Changes to a minibinder against the PAN domain of Arabidopsis thaliana EP1-like glycoprotein 3

Target sequence: CDPKTFHYFKIEGADSFMTKYNGGSSTTESACGDKCTRDCKCLGFFYNRKSSRCWLGYELKTLTRTGDSSLVAYVKAP

Starting binder: SKLEEVANKVVDLVKDYKKKIKQYPDNKEAWRREFRMAVDFLMKDLDNMKHEDKKIIKSIKRILRILKRKVKKGKELDISEKELKKLLKKILN

All structures and outcomes here are computed predictions, not measurements, and real binding may differ.

Round 1. Phenylalanine in place of the binder's Lys9 weakened predicted affinity relative to the parent (the best design so far, here the starting one). On helix 1, the lysine had only grazed target Lys20 and Tyr21. The variant could not be docked reliably, and such light contacts did not explain why.

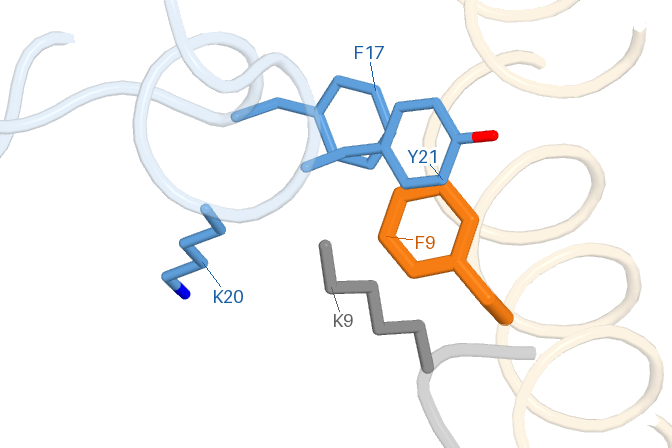
Phenylalanine in place of binder Lys9 near target Phe17, Lys20 and Tyr21, with the old side chain gray, the new one orange and target residues blue. Dashes in these pictures mark polar contacts in a single prediction; the text goes by what most predictions agree on, which may be fewer bonds.

Round 2. Introduced together, arginine in place of Leu13 and methionine in place of Ala38 produced a loss in predicted binding. Leu13, on helix 1, had rested against target Phe17 and Tyr21, and Ala38, on helix 2, against that same tyrosine. No dependable pose emerged. Burying a charge against those rings may have been costly, but neither change was tested alone.

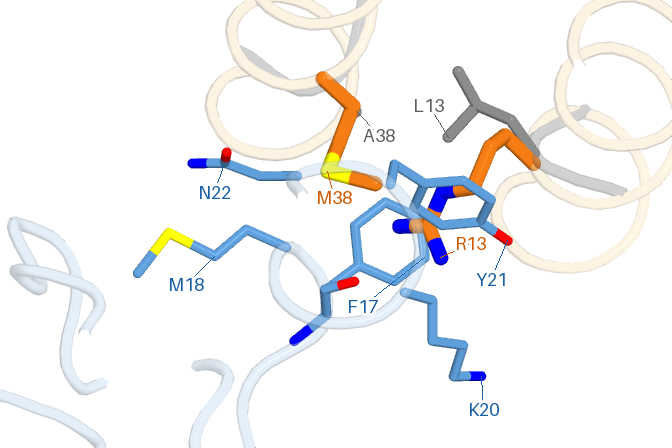
Arginine in place of Leu13 and methionine in place of Ala38, laid onto the earlier pose by target Phe17, Met18 and Tyr21.

Round 3. Glycine in place of Asp16 and phenylalanine in place of Glu34 were modeled next, and appeared to impair binding. Asp16 had touched target Phe17, formed a salt bridge with target Lys20 and hydrogen-bonded to target Tyr21. Glu34 had hydrogen-bonded to target Ser16 and lain against target Phe17, Glu59 and Thr62. Neither replacement side chain could supply those polar bonds, which may explain why the pose became uncertain.

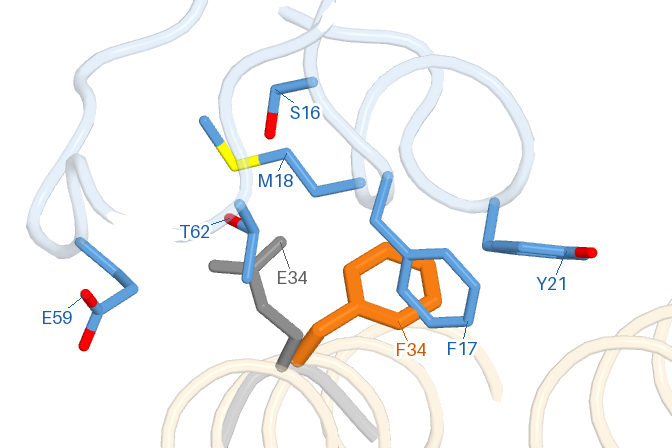
Phenylalanine in place of Glu34, laid onto the earlier pose near target Ser16, Phe17, Glu59 and Thr62.

Round 4. With serine in place of Ala38, the binder was predicted to hold the target less firmly. The alanine's methyl group had met target Tyr21, whereas the variant had no trustworthy placement. A hydroxyl is costly to bury without a partner, so this spot probably preferred a nonpolar side chain.

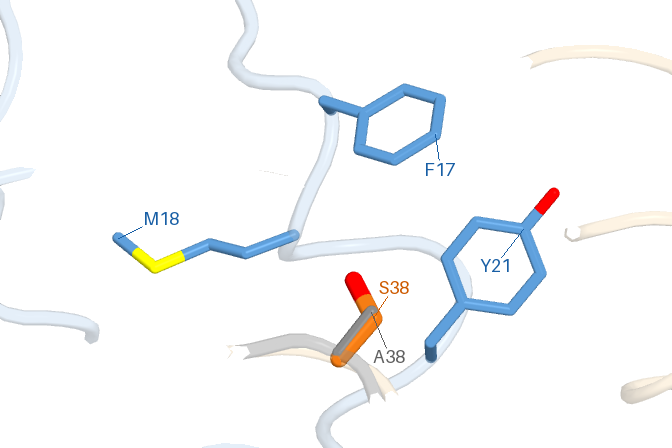
Serine in place of Ala38, laid onto the earlier pose beside target Phe17, Met18 and Tyr21.

Round 5. When alanine went in place of Val39, predicted binding went up. Neither residue made steady contact with the target, but binder Glu34 gained a hydrogen bond to target Thr62. The benefit was presumably indirect, perhaps because alanine favors a helix more than valine does. This variant became the parent.

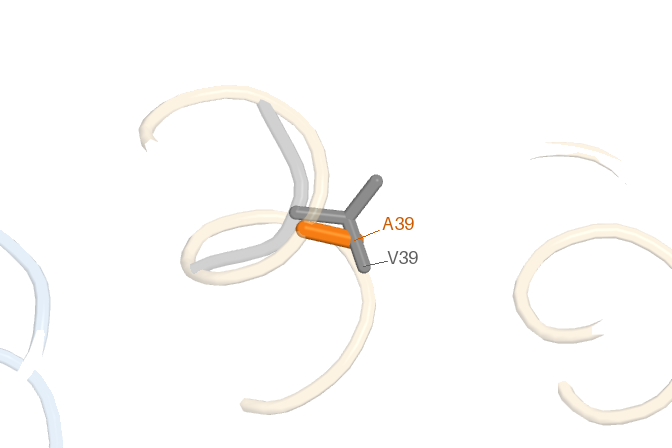
Alanine in place of Val39, with no target residue close enough to draw.

Round 6. Tyrosine in place of Trp31 sharply weakened predicted affinity. The tryptophan, on helix 2, had lain against target Phe17 and Thr62, and the variant gave no reliable pose. The smaller ring may have filled that space too poorly in this particular parent.

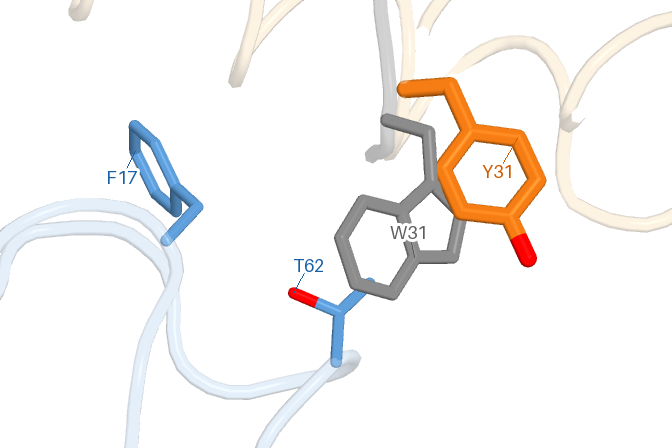
Tyrosine in place of Trp31 beside target Phe17 and Thr62.

Round 7. Introduced into the parent, arginine in place of Asp45 produced a gain in predicted binding and was kept. This helix 2 position had no lasting target contact before or after. Elsewhere, binder Lys9 gained a hydrogen bond to the backbone of target Lys20, and binder Asp12 settled against target Tyr21. The charge reversal may have shifted how the helices sat.

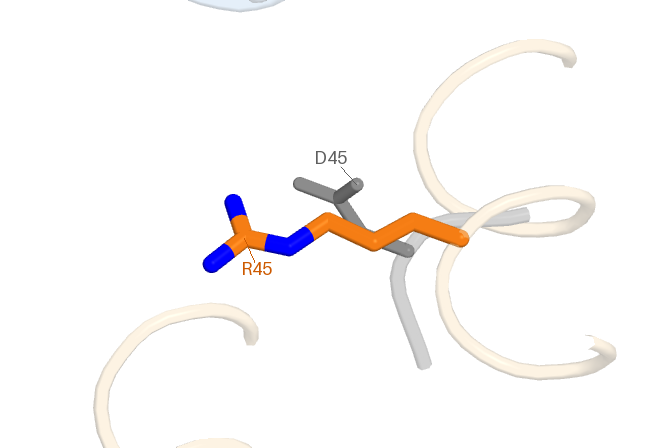
Arginine in place of Asp45, with no target residue within drawing range.

Round 8. Phenylalanine in place of the binder's Tyr17 and isoleucine in place of Ala38 were modeled together, and appeared to enhance binding. Binder residue 17 only brushed target Phe17 either way. Where alanine had reached just target Tyr21, isoleucine also met target Phe17 and Met18, plausibly filling a hydrophobic patch, though its share was not isolated. Binder Asn27 gained a hydrogen bond to the backbone of target Lys61, and binder Met37 met target Tyr58. The contacts gained in round 7 disappeared, as did a backbone hydrogen bond between binder Leu13 and target Tyr21. Both changes were carried forward.

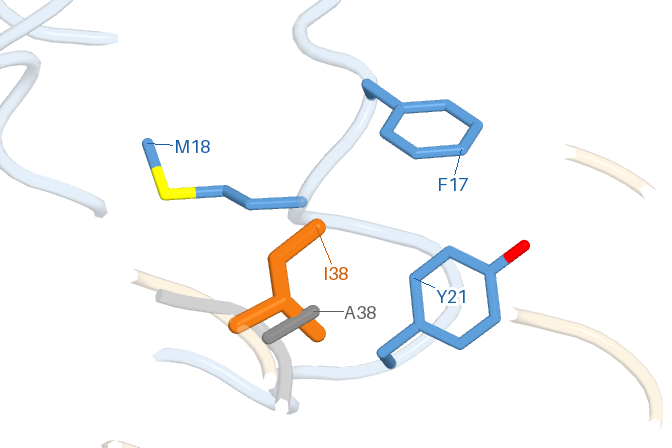
Isoleucine in place of Ala38 among target Phe17, Met18 and Tyr21.

Round 9. With tyrosine in place of Trp31 and valine in place of Phe35, the binder was predicted to hold the target more firmly, and both were kept. Tyrosine retained the tryptophan's contacts with target Phe17 and Thr62. Valine lightly touched target Phe17, where Phe35 had made no steady contact, and binder Glu34 now reached target Met18. The same tyrosine had fared badly in round 6, so its effect seemed to depend on context: either Val35 or the changes adopted in between could have accommodated it.

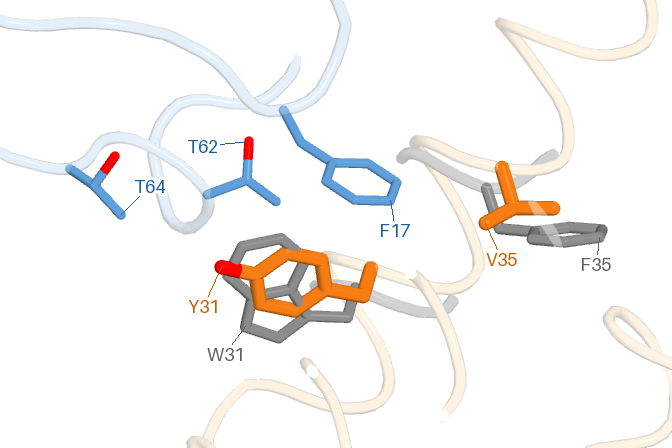
Tyrosine in place of Trp31 and valine in place of Phe35 near target Phe17, Thr62 and Thr64.

Round 10. When methionine went in place of Asp12, predicted binding went down steeply. The aspartate had only skimmed target Lys20 and Tyr21; methionine leaned on that tyrosine and made a backbone hydrogen bond with it. Binder Glu34 gained a hydrogen bond to target Ser16, but binder Asn27 lost its bond to target Lys61. That trade did not readily explain so large a drop.

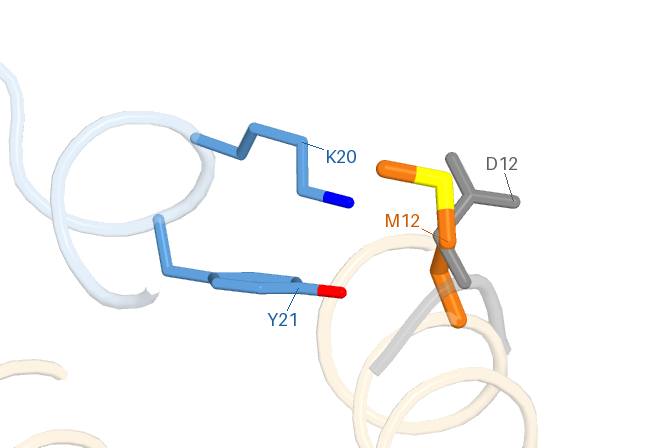
Methionine in place of Asp12 next to target Lys20 and Tyr21.

Round 11. Valine in place of Ala30 greatly weakened predicted affinity. The alanine, on helix 2, had nestled against target loop residues Glu59 and Lys61, and the variant could not be placed with confidence. There was probably too little room for a branched side chain.

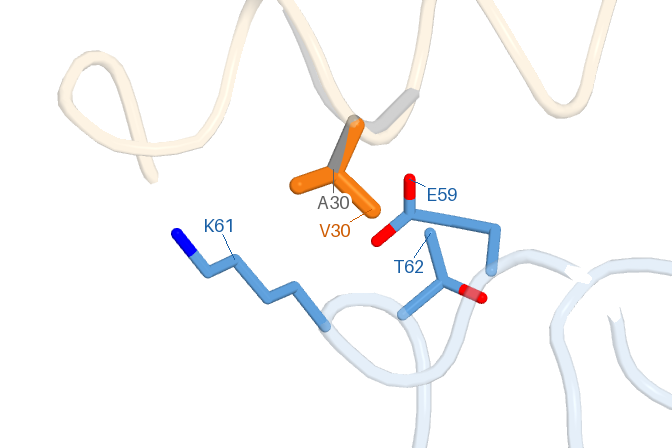
Valine in place of Ala30, laid onto the earlier pose by target Glu59, Lys61 and Thr62.

Round 12. Introduced into the parent, tryptophan in place of Asp16 produced a large loss in predicted binding, with no dependable pose. The aspartate had touched target Phe17 and Tyr21, hydrogen-bonded to the latter and paired with target Lys20. Tryptophan added bulk and removed the charge. Together with round 3, this suggested that the carboxylate mattered.

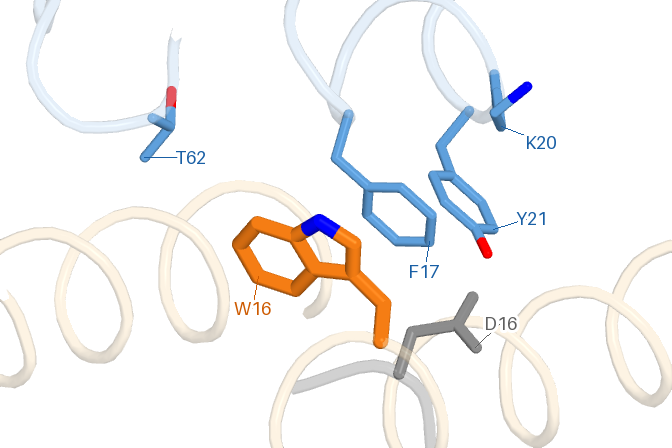
Tryptophan in place of Asp16 near target Phe17, Lys20 and Tyr21.

Round 13. Tryptophan in place of Arg33 and lysine in place of Leu42 were modeled as a pair, and appeared to impair binding severely. Arg33 had formed a salt bridge with target Glu59, while Leu42, further along helix 2, had just grazed target Tyr21. The docking became uncertain. Losing the salt bridge was a plausible cause, though lysine could also have disturbed the binder's own packing.

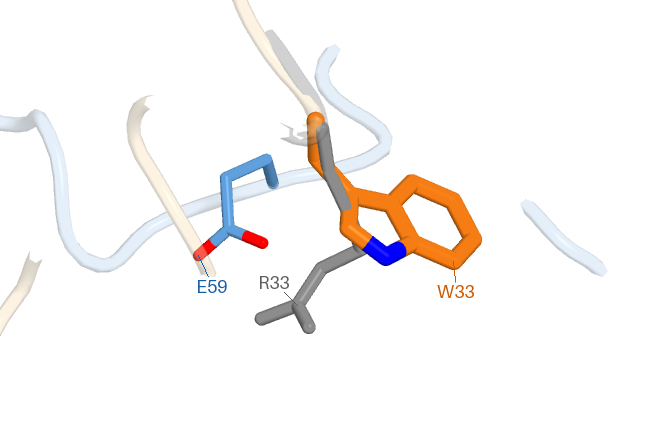
Tryptophan in place of Arg33, laid onto the earlier pose beside target Glu59.

Round 14. With tyrosine in place of Met37 and leucine in place of Ile38, the binder was predicted to hold the target far less firmly. Each kept its predecessor's partners: target Tyr58 for position 37, and target Phe17, Met18 and Tyr21 for position 38. Binder Asp12 gained a backbone hydrogen bond with target Tyr21, but the links from binder Asn27 to target Lys61 and binder Glu34 to target Met18 vanished. Side-chain shape seemed to matter, though the two changes could not be separated.

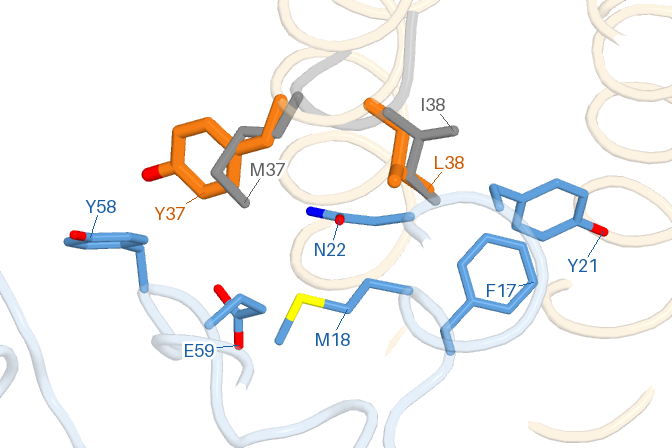
Tyrosine in place of Met37 and leucine in place of Ile38 near target Phe17, Met18, Tyr21 and Tyr58.

Round 15. When asparagine went in place of Lys9 and arginine in place of Val35, predicted binding fell a long way. Position 9 still lay against target Tyr21, and position 35 still brushed target Phe17. Binder Glu34 traded its packing against target Met18 for a hydrogen bond to that residue's backbone, and binder Asp12 gained a backbone hydrogen bond with target Tyr21. These small shifts left the loss unexplained.

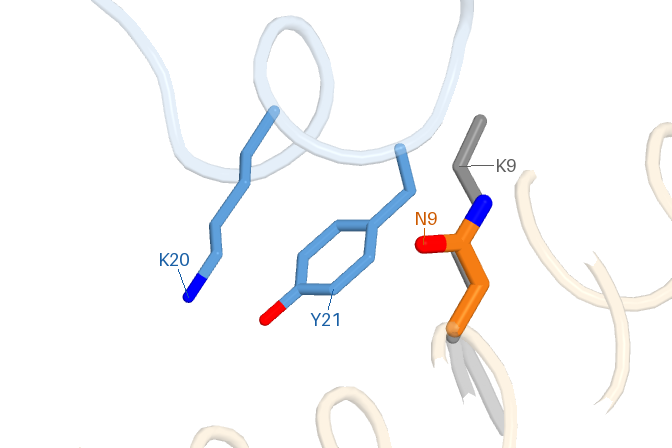
Asparagine in place of Lys9 beside target Lys20 and Tyr21.

Round 16. Leucine in place of Ala30, along with glutamate in place of Arg33, sharply weakened predicted affinity. Ala30 had fitted against target Glu59 and Lys61, and Arg33 had paired with that glutamate. No credible pose remained. Crowding at position 30, like-charge repulsion at position 33, or both could have been responsible.

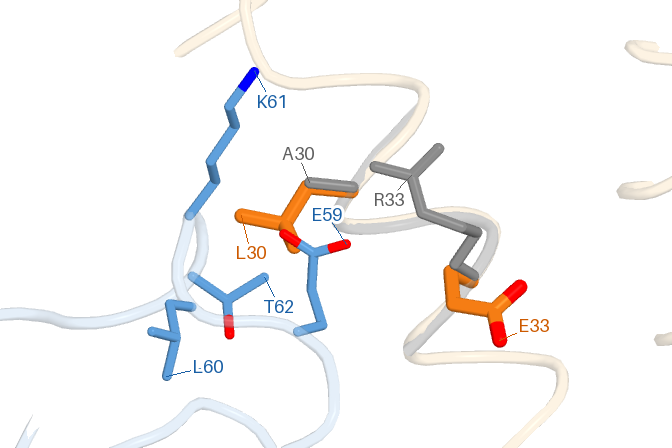
Leucine in place of Ala30 and glutamate in place of Arg33, laid onto the earlier pose by target Glu59 and Lys61.

Round 17. Introduced alone, glutamate in place of Ala30 produced a large loss in predicted binding. It kept the alanine's contacts and added a salt bridge to target Lys61, but brought a negative charge close to target Glu59. As in round 14, binder Asp12 gained its backbone bond while binder Asn27 and Glu34 lost their links to target Lys61 and Met18, respectively. Since valine and leucine variants also fared badly, size was the likely common problem, with repulsion adding to it here.

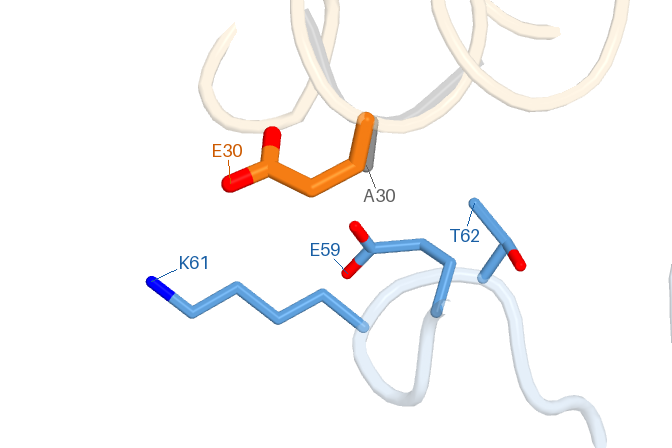
Glutamate in place of Ala30 near target Glu59, Lys61 and Thr62.

Round 18. Proline in place of Leu13 was modeled next, and appeared to impair binding badly, leaving the pose unresolved. The leucine had covered target Phe17 and Tyr21. Proline offers less hydrophobic reach and lacks the backbone NH a helix needs, so it probably distorted helix 1 as well.

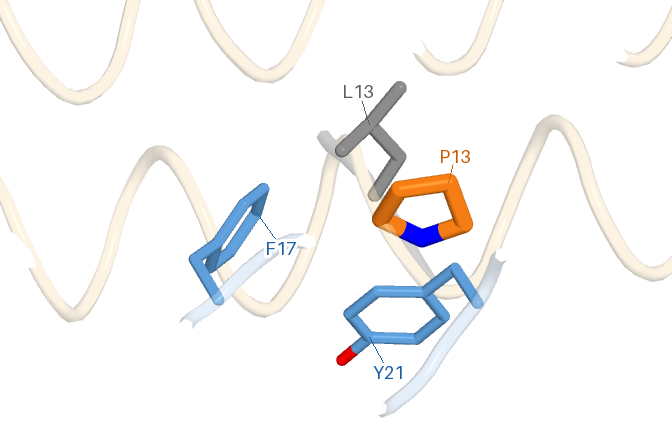
Proline in place of Leu13 beside target Phe17 and Tyr21.

Round 19. With glutamine in place of the binder's Lys20, the binder was predicted to hold the target about as firmly. Both side chains lay against target Phe17, suggesting that the charge was dispensable. Binder Asp12 gained contact with target Lys20, while binder Glu34 lost contact with target Met18. The parent was retained.

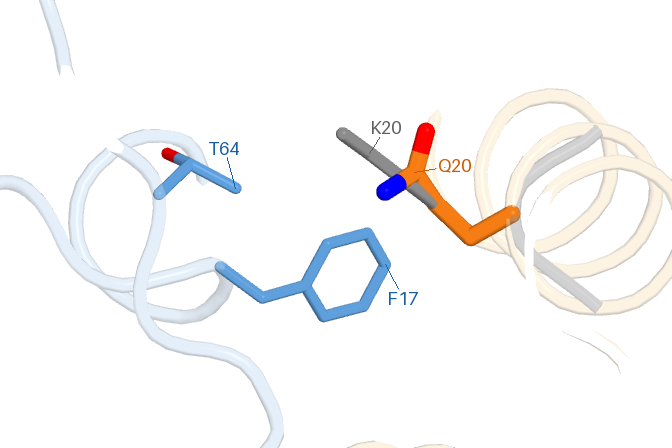
Glutamine in place of binder Lys20 near target Phe17 and Thr64.

The best design overall came from round 9 and carried Phe17, Tyr31, Val35, Ile38, Ala39 and Arg45. It was predicted to bind far better than the start, with a confidently modeled interface.

Final binder: SKLEEVANKVVDLVKDFKKKIKQYPDNKEAYRREVRMIADFLMKRLDNMKHEDKKIIKSIKRILRILKRKVKKGKELDISEKELKKLLKKILN

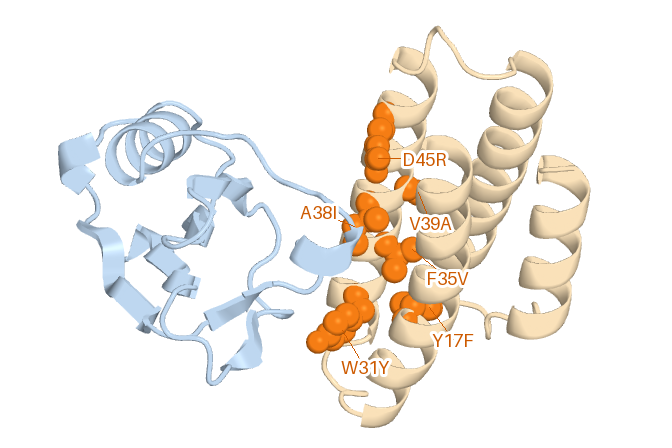
The whole final complex, with the target pale blue, the binder pale orange and side chains that differ from the start as orange spheres.

For this target, the predictions favored nonpolar cover for its Phe17, Met18 and Tyr21, supplied by binder Leu13, Ile38 and an aromatic ring at position 31 whose best identity depended on its surroundings. Binder Met37 and Phe41 extended the interface to target Tyr58 and Asn22. Around that patch, the models favored an acid at binder position 16 for target Lys20 and Tyr21, arginine at 33 for target Glu59, glutamate at 34 for target Thr62, and Asn27 bonding to the backbone of target Lys61. Binder position 30 did best as a small alanine, while position 20 tolerated a neutral side chain.

The predictions argued against enlarging binder position 30, putting proline at 13 or serine at 38, and giving up either salt bridge. New contacts alone were no guarantee of better predicted binding, and positions off the interface, such as 39 and 45, were worth exploring.